The target is a putative cobalamin binding protein from Bacillales: MTSVVIPFLNKIGSKWSNREWDAYQESVSSLVVRDFLVQIRRNFRYKEDAPLIVGACLPYEQHEIPLHILLLQFMMQGWKTILIGASPAPGSIESLVKKLEPVIVVLSATTTIPFETDRNLLNSLDQFAVEHPQIDFYLGGTGALDYTKNKTLCAIDITNSFEETLIK

The starting binder is an 80-residue miniprotein: SIEYDRQFLKLAELFYDTAKEKGVLSPEQERAVERAIRQVRRAIKSREPKARALLYALGEMLILAIKGEDFSAPAAAFDN

Folding the sequences together gives this model.
Amino acid sequence: MTSVVIPFLNKIGSKWSNREWDAYQESVSSLVVRDFLVQIRRNFRYKEDAPLIVGACLPYEQHEIPLHILLLQFMMQGWKTILIGASPAPGSIESLVKKLEPVIVVLSATTTIPFETDRNLLNSLDQFAVEHPQIDFYLGGTGALDYTKNKTLCAIDITNSFEETLIK
Amino acid sequence: SIEYDRQFLKLAELFYDTAKEKGVLSPEQERAVERAIRQVRRAIKSREPKARALLYALGEMLILAIKGEDFSAPAAAFDN
Repeated sequence: MTSVVIPFLNKIGSKWSNREWDAYQESVSSLVVRDFLVQIRRNFRYKEDAPLIVGACLPYEQHEIPLHILLLQFMMQGWKTILIGASPAPGSIESLVKKLEPVIVVLSATTTIPFETDRNLLNSLDQFAVEHPQIDFYLGGTGALDYTKNKTLCAIDITNSFEETLIK
Repeated sequence: SIEYDRQFLKLAELFYDTAKEKGVLSPEQERAVERAIRQVRRAIKSREPKARALLYALGEMLILAIKGEDFSAPAAAFDN
């Protein structure tokens, strides 16, 4: 199973990184990719004591595909995975993380819209991460990288590649 | 929508092609999946209401075949 799924995910990821999709085609493609990956996911079983990773789009971020790809790779390595999809309500990421106490939280912003819309969002999330030092927080995506070029965060690690940082 | 169905089929075909490249399918499995792909393509082109159900059955066939498991249940959707 893994020997087919990982190369397949790499092929999908290539299409995303090429930035050839407009917002409409991206939205349709995201739904199709989500549904296809959910079908694959139903055929995996978790151990009850497996570690948990939570992936979340930031509020006002619509692009889910990078998280679907990453989380399926974690699931194939035996992790429990939860995805908070497109544009979660403000504060809902923090609420879920407090309830579930994951090992890793990955936050994604492909656009800068989340930060332009809520100028306190990044600081608020970083403060939340400071308060939960047992959880590893990561922020990635092209919008996040662009917004954070000249910024330093206390607890959230900024990455230019989730896969290289979290998966070998 | 019809675009959803077309894109889903493209993903299923990519998944199948990847499985073939990795050599994990028997000739019998390849024949069954390729027959199913042709039927799904026809159903989408003809705008049949069952096209969506056939798409999901094709996905299940592929997943089970790649796992080395019996896919008779989803394959039954393609029997006439």

The site is a largely helical surface with a hydrophobic center, formed by target V4, F8, I12, V32 and F36. Binder helix 1 lays F8, L11, L14 and F15 across it. At the polar rim, binder Y4 and Q7 hydrogen-bond to target D35 and S29, respectively, and binder E21 pairs with target K11. From helix 3, binder E60 engages target Q39 and R42, while binder I63, I66 and K67 gather around target M1.

All structures and binding changes here come from a computational model that evaluates predicted interfaces, not from measurement.

## Variant 1: F8L, L14A, F15T

The F8L/L14A/F15T variant's predicted affinity for the target falls sharply. The model finds no reliable placement for this binder, so there are no new contacts to compare. The original side chains cover target V4, V5, F8, K11, V32 and F36. Shrinking all three probably removes too much hydrophobic surface, though their separate effects are unknown.

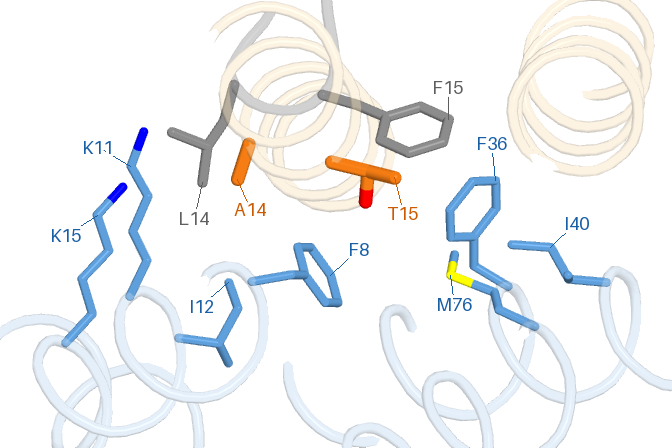
Binder F15T and L14A near target F8, K11 and F36, with old side chains gray, new ones orange and target residues blue. Dashes in these pictures mark polar contacts in a single prediction; some don't hold up in repeat predictions, and the text doesn't count them.

## Variant 2: L11N

For L11N, the computed binding verdict is unfavorable. Leucine sits among target I12, V32, V33 and F36, whereas asparagine reaches only V32. A polar amide is likely a poor match for this greasy patch, and a new contact between binder E3 and target Y24 does not make up the loss.

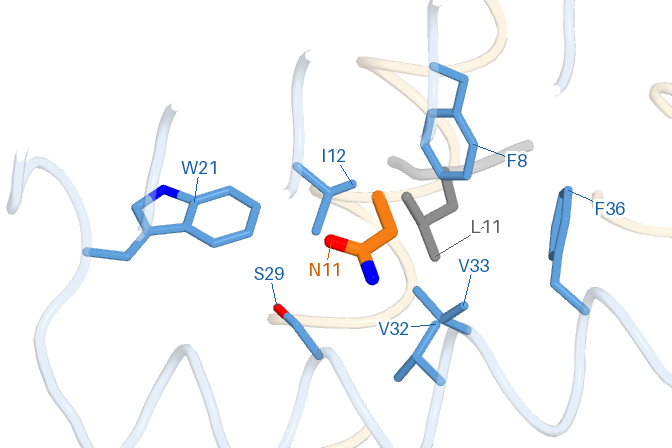
Binder L11N among target I12, V32, V33 and F36.

## Variant 3: Q7L

The Q7L mutation is predicted to leave affinity about the same. Glutamine hydrogen-bonds to target S29, including its backbone, and touches V32. Leucine instead lies against target V28, S29 and V32, so nonpolar contact may compensate for the lost bonds. The starting sequence remains the best design so far.

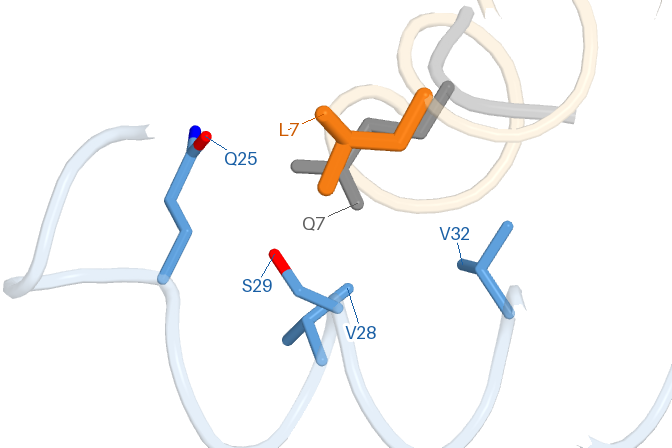
Binder Q7L beside target V28, S29 and V32.

## Variant 4: L11I

The L11I variant's modelled affinity is maintained. Isoleucine keeps target V32 and F36 but trades I12 and V33 for F8 and W21, while binder Q7 loses a hydrogen bond to target S29. A differently branched side chain of the same size seems to fill this patch about equally well. The mutation is not carried forward here.

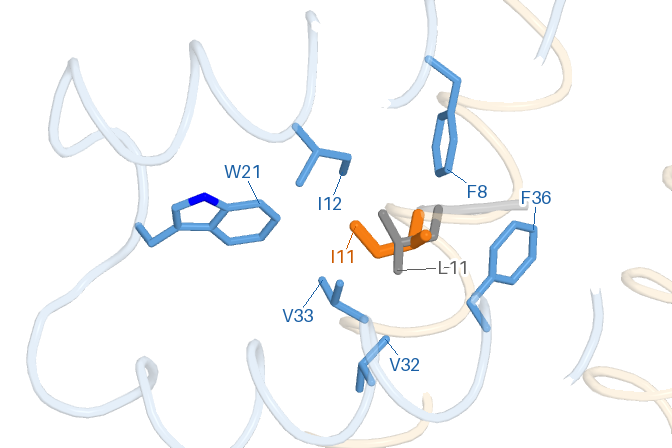
Binder L11I with target F8, I12, W21 and F36.

## Variant 5: R47G

For R47G, the predicted effect on binding is neutral. Position 47 lies in a binder loop, where neither arginine nor glycine makes lasting contact with the target. That plausibly explains why removing a whole charged side chain matters so little. The design keeps R47.

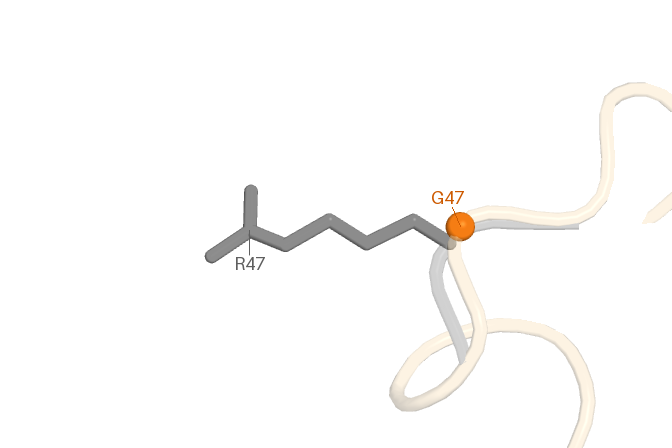
Binder R47G, with no target residue near enough to be drawn.

## Variant 6: Y4H, F8H, K22A

Together, Y4H, F8H and K22A largely spare predicted affinity. Binder H4 retains target V32 but loses L31 and the hydrogen bond to D35. Binder H8 retains target F36 and loses V32. Binder A22 only grazes target S3 and V4, where lysine rests against V4 and P7.

The thinner contacts do not explain the unchanged outcome, although the histidine rings may preserve what matters most. None of these mutations is adopted.

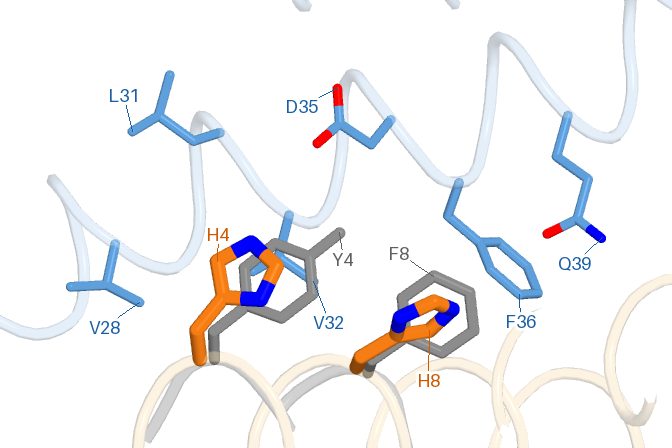
Binder Y4H and F8H facing target L31, V32, D35 and F36.

## Variant 7: F8V, G59A, L64A

The F8V/G59A/L64A variant's computed affinity drops steeply. Valine at binder position 8 still meets target V32 but no longer reaches F36. On helix 3, binder A59 only brushes target F36, and binder A64 gives up a marginal contact with target N43. Polar links from binder Q7, Y56 and E60 are also lost. Removing the ring next to target F36 is a plausible cause, but this combination does not isolate it.

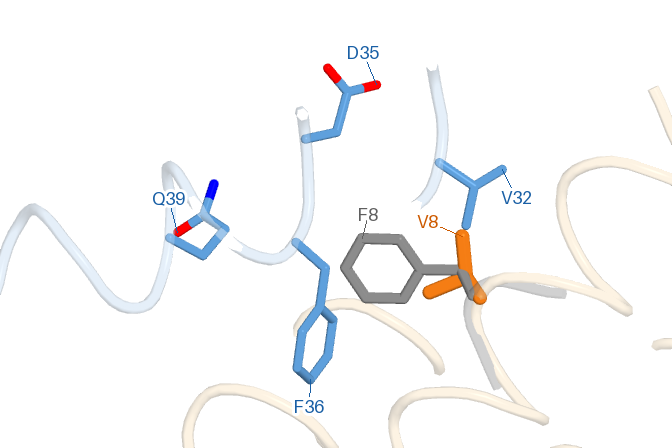
Binder F8V near target V32 and F36.

## Variant 8: Q7E, F8V, A19S

With Q7E, F8V and A19S, the modelled binding verdict is strongly unfavorable. Binder E7 touches target V28 and V32 without glutamine's hydrogen bonds to S29, and binder S19 loosens alanine's contact with target V4. Binder V8 again falls short of target F36. Two large losses sharing F8V strengthen the case for a ring there, though the added polarity at positions 7 and 19 may also hurt.

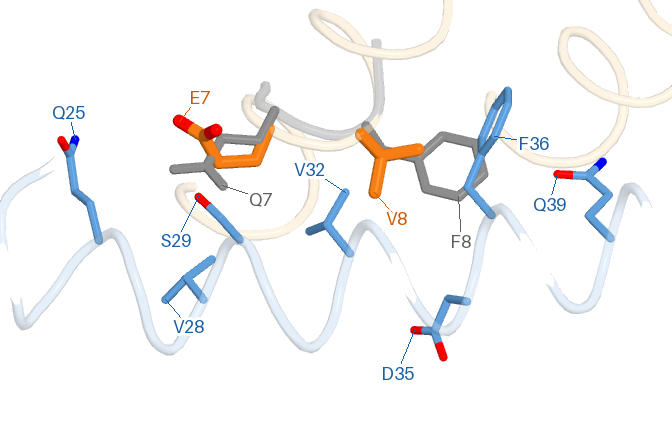
Binder Q7E and F8V alongside target V28, S29, V32 and F36.

## Variant 9: A19F

The A19F mutation severely compromises predicted affinity. Phenylalanine contacts target V4 just as alanine does, finding no new partner. Meanwhile, target V5 passes from binder F15 to binder I66, and binder Q7 and E60 lose polar links to target S29 and R42. Such widespread changes suggest that the bulky ring disturbs how the helices sit on the target.

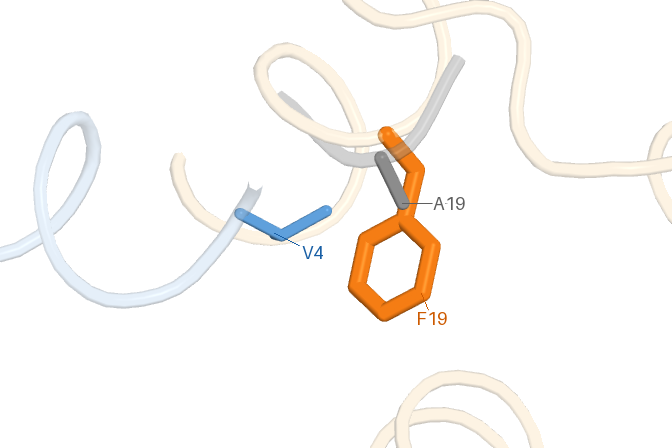
Binder A19F next to target V4.

## Variant 10: I63L

The I63L variant's affinity is expected to hold steady. On helix 3, leucine keeps isoleucine's contacts with target Q39, I40 and N43 but loses M1, so the change of shape appears tolerable. The salt bridge from binder E60 to target R42 disappears, as it also does with Q7L, suggesting that it is dispensable. I63 stays in the design.

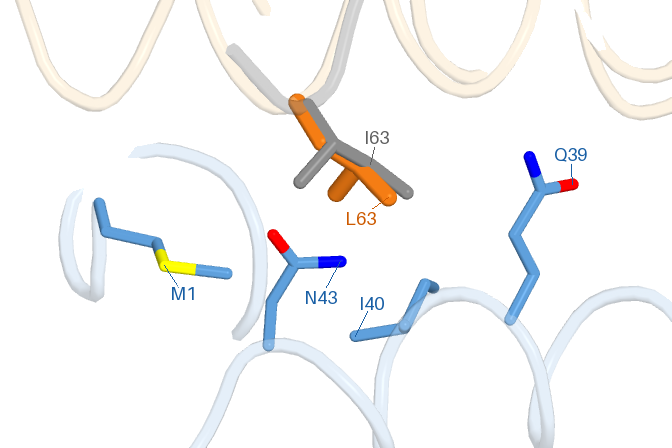
Binder I63L among target M1, Q39, I40 and N43.

## Variant 11: E3K, A12V, F15H

For E3K, A12V and F15H, the binding prediction is strongly unfavorable. Binder K3 makes firmer contact with target V28, and binder V12 keeps alanine's contact with target F36. Histidine at position 15 retains target F8 and F36 but loses V4 and V5. A smaller, more polar ring probably suits those valines poorly, although crowding at position 12 or the charge reversal could contribute.

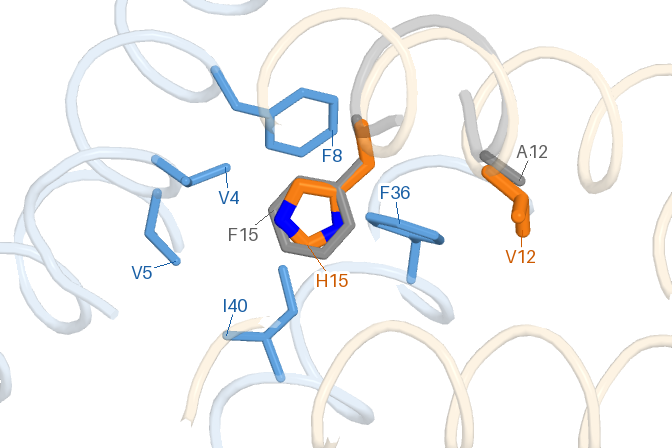
Binder F15H and A12V with target V4, V5, F8 and F36.

## Variant 12: L11F, F15M, K67D

The L11F, F15M and K67D mutations reduce computed affinity. Binder F11 adds target F8, W21 and S29 to leucine's contacts, and binder D67 still touches target M1. Binder M15, like histidine, loses target V4 and V5. Broader contact at one position is thus no guarantee of improvement: the larger ring may fit awkwardly, or losses elsewhere may outweigh it.

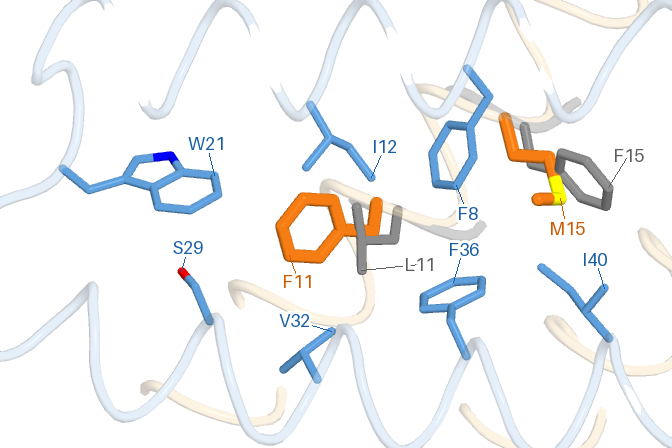
Binder L11F and F15M near target F8, I12, W21 and F36.

## Variant 13: F15Y, E60R, K67S

The F15Y/E60R/K67S variant's predicted affinity decreases. Binder Y15 preserves phenylalanine's contacts and adds target I40. On helix 3, binder R60 loses glutamate's bonds to target Q39 and R42, and binder S67 scarcely reaches target M1. Weaker anchoring of helix 3, repulsion from target R42 or burial of the tyrosine hydroxyl could each be responsible. The starting sequence is still the best design so far.

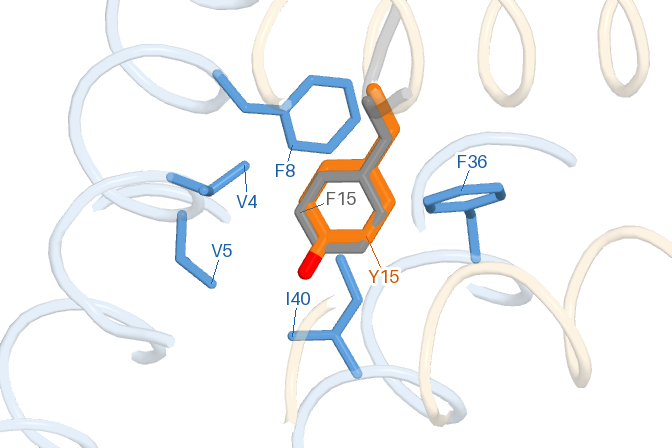
Binder F15Y among target V4, V5, F8, F36 and I40.

## Variant 14: Q7L, F8Y, E60Q

For Q7L, F8Y and E60Q, the computed binding verdict is favorable. Binder L7 exchanges glutamine's hydrogen bonds for packing against target W21, S29 and V32. Binder Y8 keeps the ring against target V32 and F36, adds D35 and hydrogen-bonds to Q39. Binder Q60 gives up the salt bridge to target R42 but has a backbone hydrogen bond with Q39.

Tyrosine is an appealing explanation, since it bridges the hydrophobic center and the polar rim, and Q7L alone is neutral. Still, the gain belongs to the combination, and all three mutations enter the best design so far.

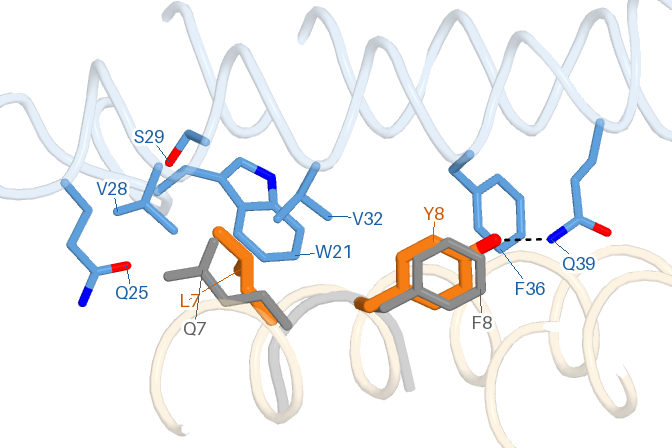
Binder Q7L and F8Y facing target W21, S29, V32, F36 and Q39.

## Variant 15: L11I

Added to this new background, L11I boosts predicted affinity. Isoleucine keeps target I12, W21 and F36, releases V32 and V33, and gains F8. Elsewhere, binder E3 meets target Y24, binder L14 reaches target I12, and binder Q60 gains a hydrogen bond to target Q39.

The same mutation is neutral in the starting design, where isoleucine loses target I12. Its value depends on context, perhaps because binder L7 and Y8 seat the helix differently. L11I is carried forward.

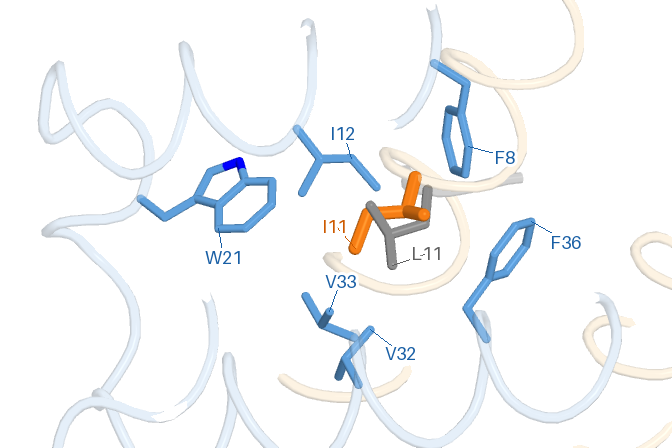
Binder L11I surrounded by target F8, I12, W21 and F36.

## Variant 16: E3L

The E3L variant's modelled affinity decreases relative to the best design so far. Near the start of helix 1, glutamate rests against target Y24, whereas leucine contacts Q25 and V28 instead. Losing the contact with that tyrosine may cost more than the new neighbors return.

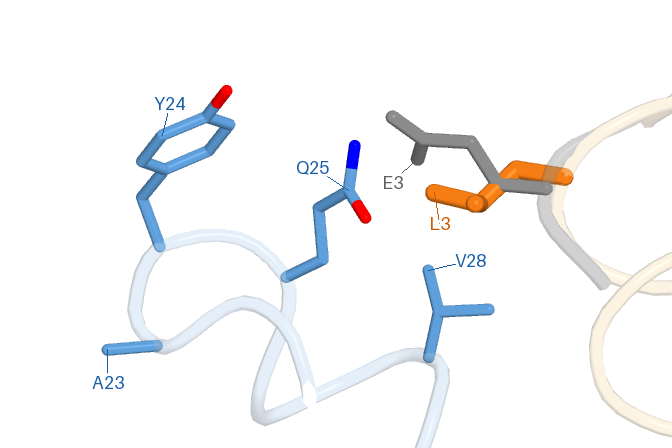
Binder E3L near target Y24, Q25 and V28.

## Variant 17: E3L, A51V, G59A

With E3L, A51V and G59A together, the predicted binding verdict is neutral. This time binder L3 stays against target Y24, joined by binder K10. Binder A59 meets target F36, whereas glycine only skims Q39, and binder position 51 makes no stable contact either way. Retaining target Y24 or adding contact with F36 may offset the cost of E3L alone. These mutations are not kept.

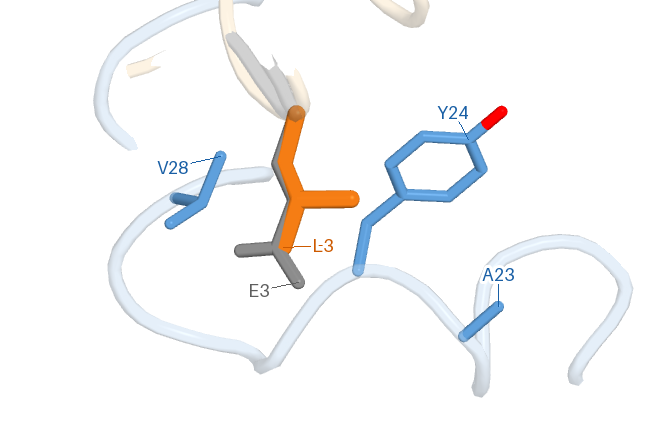
Binder E3L beside target A23, Y24 and V28.

## What the target wants from a binder

The best design overall carries Q7L, F8Y, L11I and E60Q: SIEYDRLYLKIAELFYDTAKEKGVLSPEQERAVERAIRQVRRAIKSREPKARALLYALGQMLILAIKGEDFSAPAAAFDN

Its interface is modelled with confidence, and it is predicted to bind far better than the starting design.

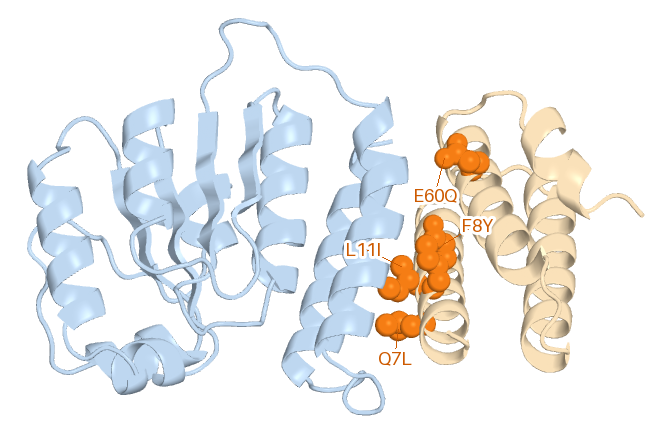
The whole final complex, with the target pale blue, the binder pale orange and the side chains changed by Q7L, F8Y, L11I and E60Q as orange spheres.

The predictions favor a helix whose positions 8, 11 and 15 cover the hydrophobic surface around target F8 and F36. Binder position 8 appears to need a ring, with tyrosine also offering a hydrogen bond to target Q39. Position 11 suits a branched hydrophobic residue, preferably isoleucine when binder L7, Y8 and Q60 are present. Position 15 is best left as phenylalanine, reaching target V4 and V5: every variant replacing it fares worse, though always with other mutations present.

Around this core, the favored binder has leucine at 7 against target W21, glutamate at 3 against target Y24, glutamine at 60 bonding to target Q39, and an aliphatic residue at 63 beside target I40. The hydrogen bonds to target S29 and the salt bridge to target R42 appear expendable. The predictions argue most directly against asparagine at binder position 11, a bulky ring at 19 and leucine introduced alone at 3, and more tentatively against small aliphatic residues at 8.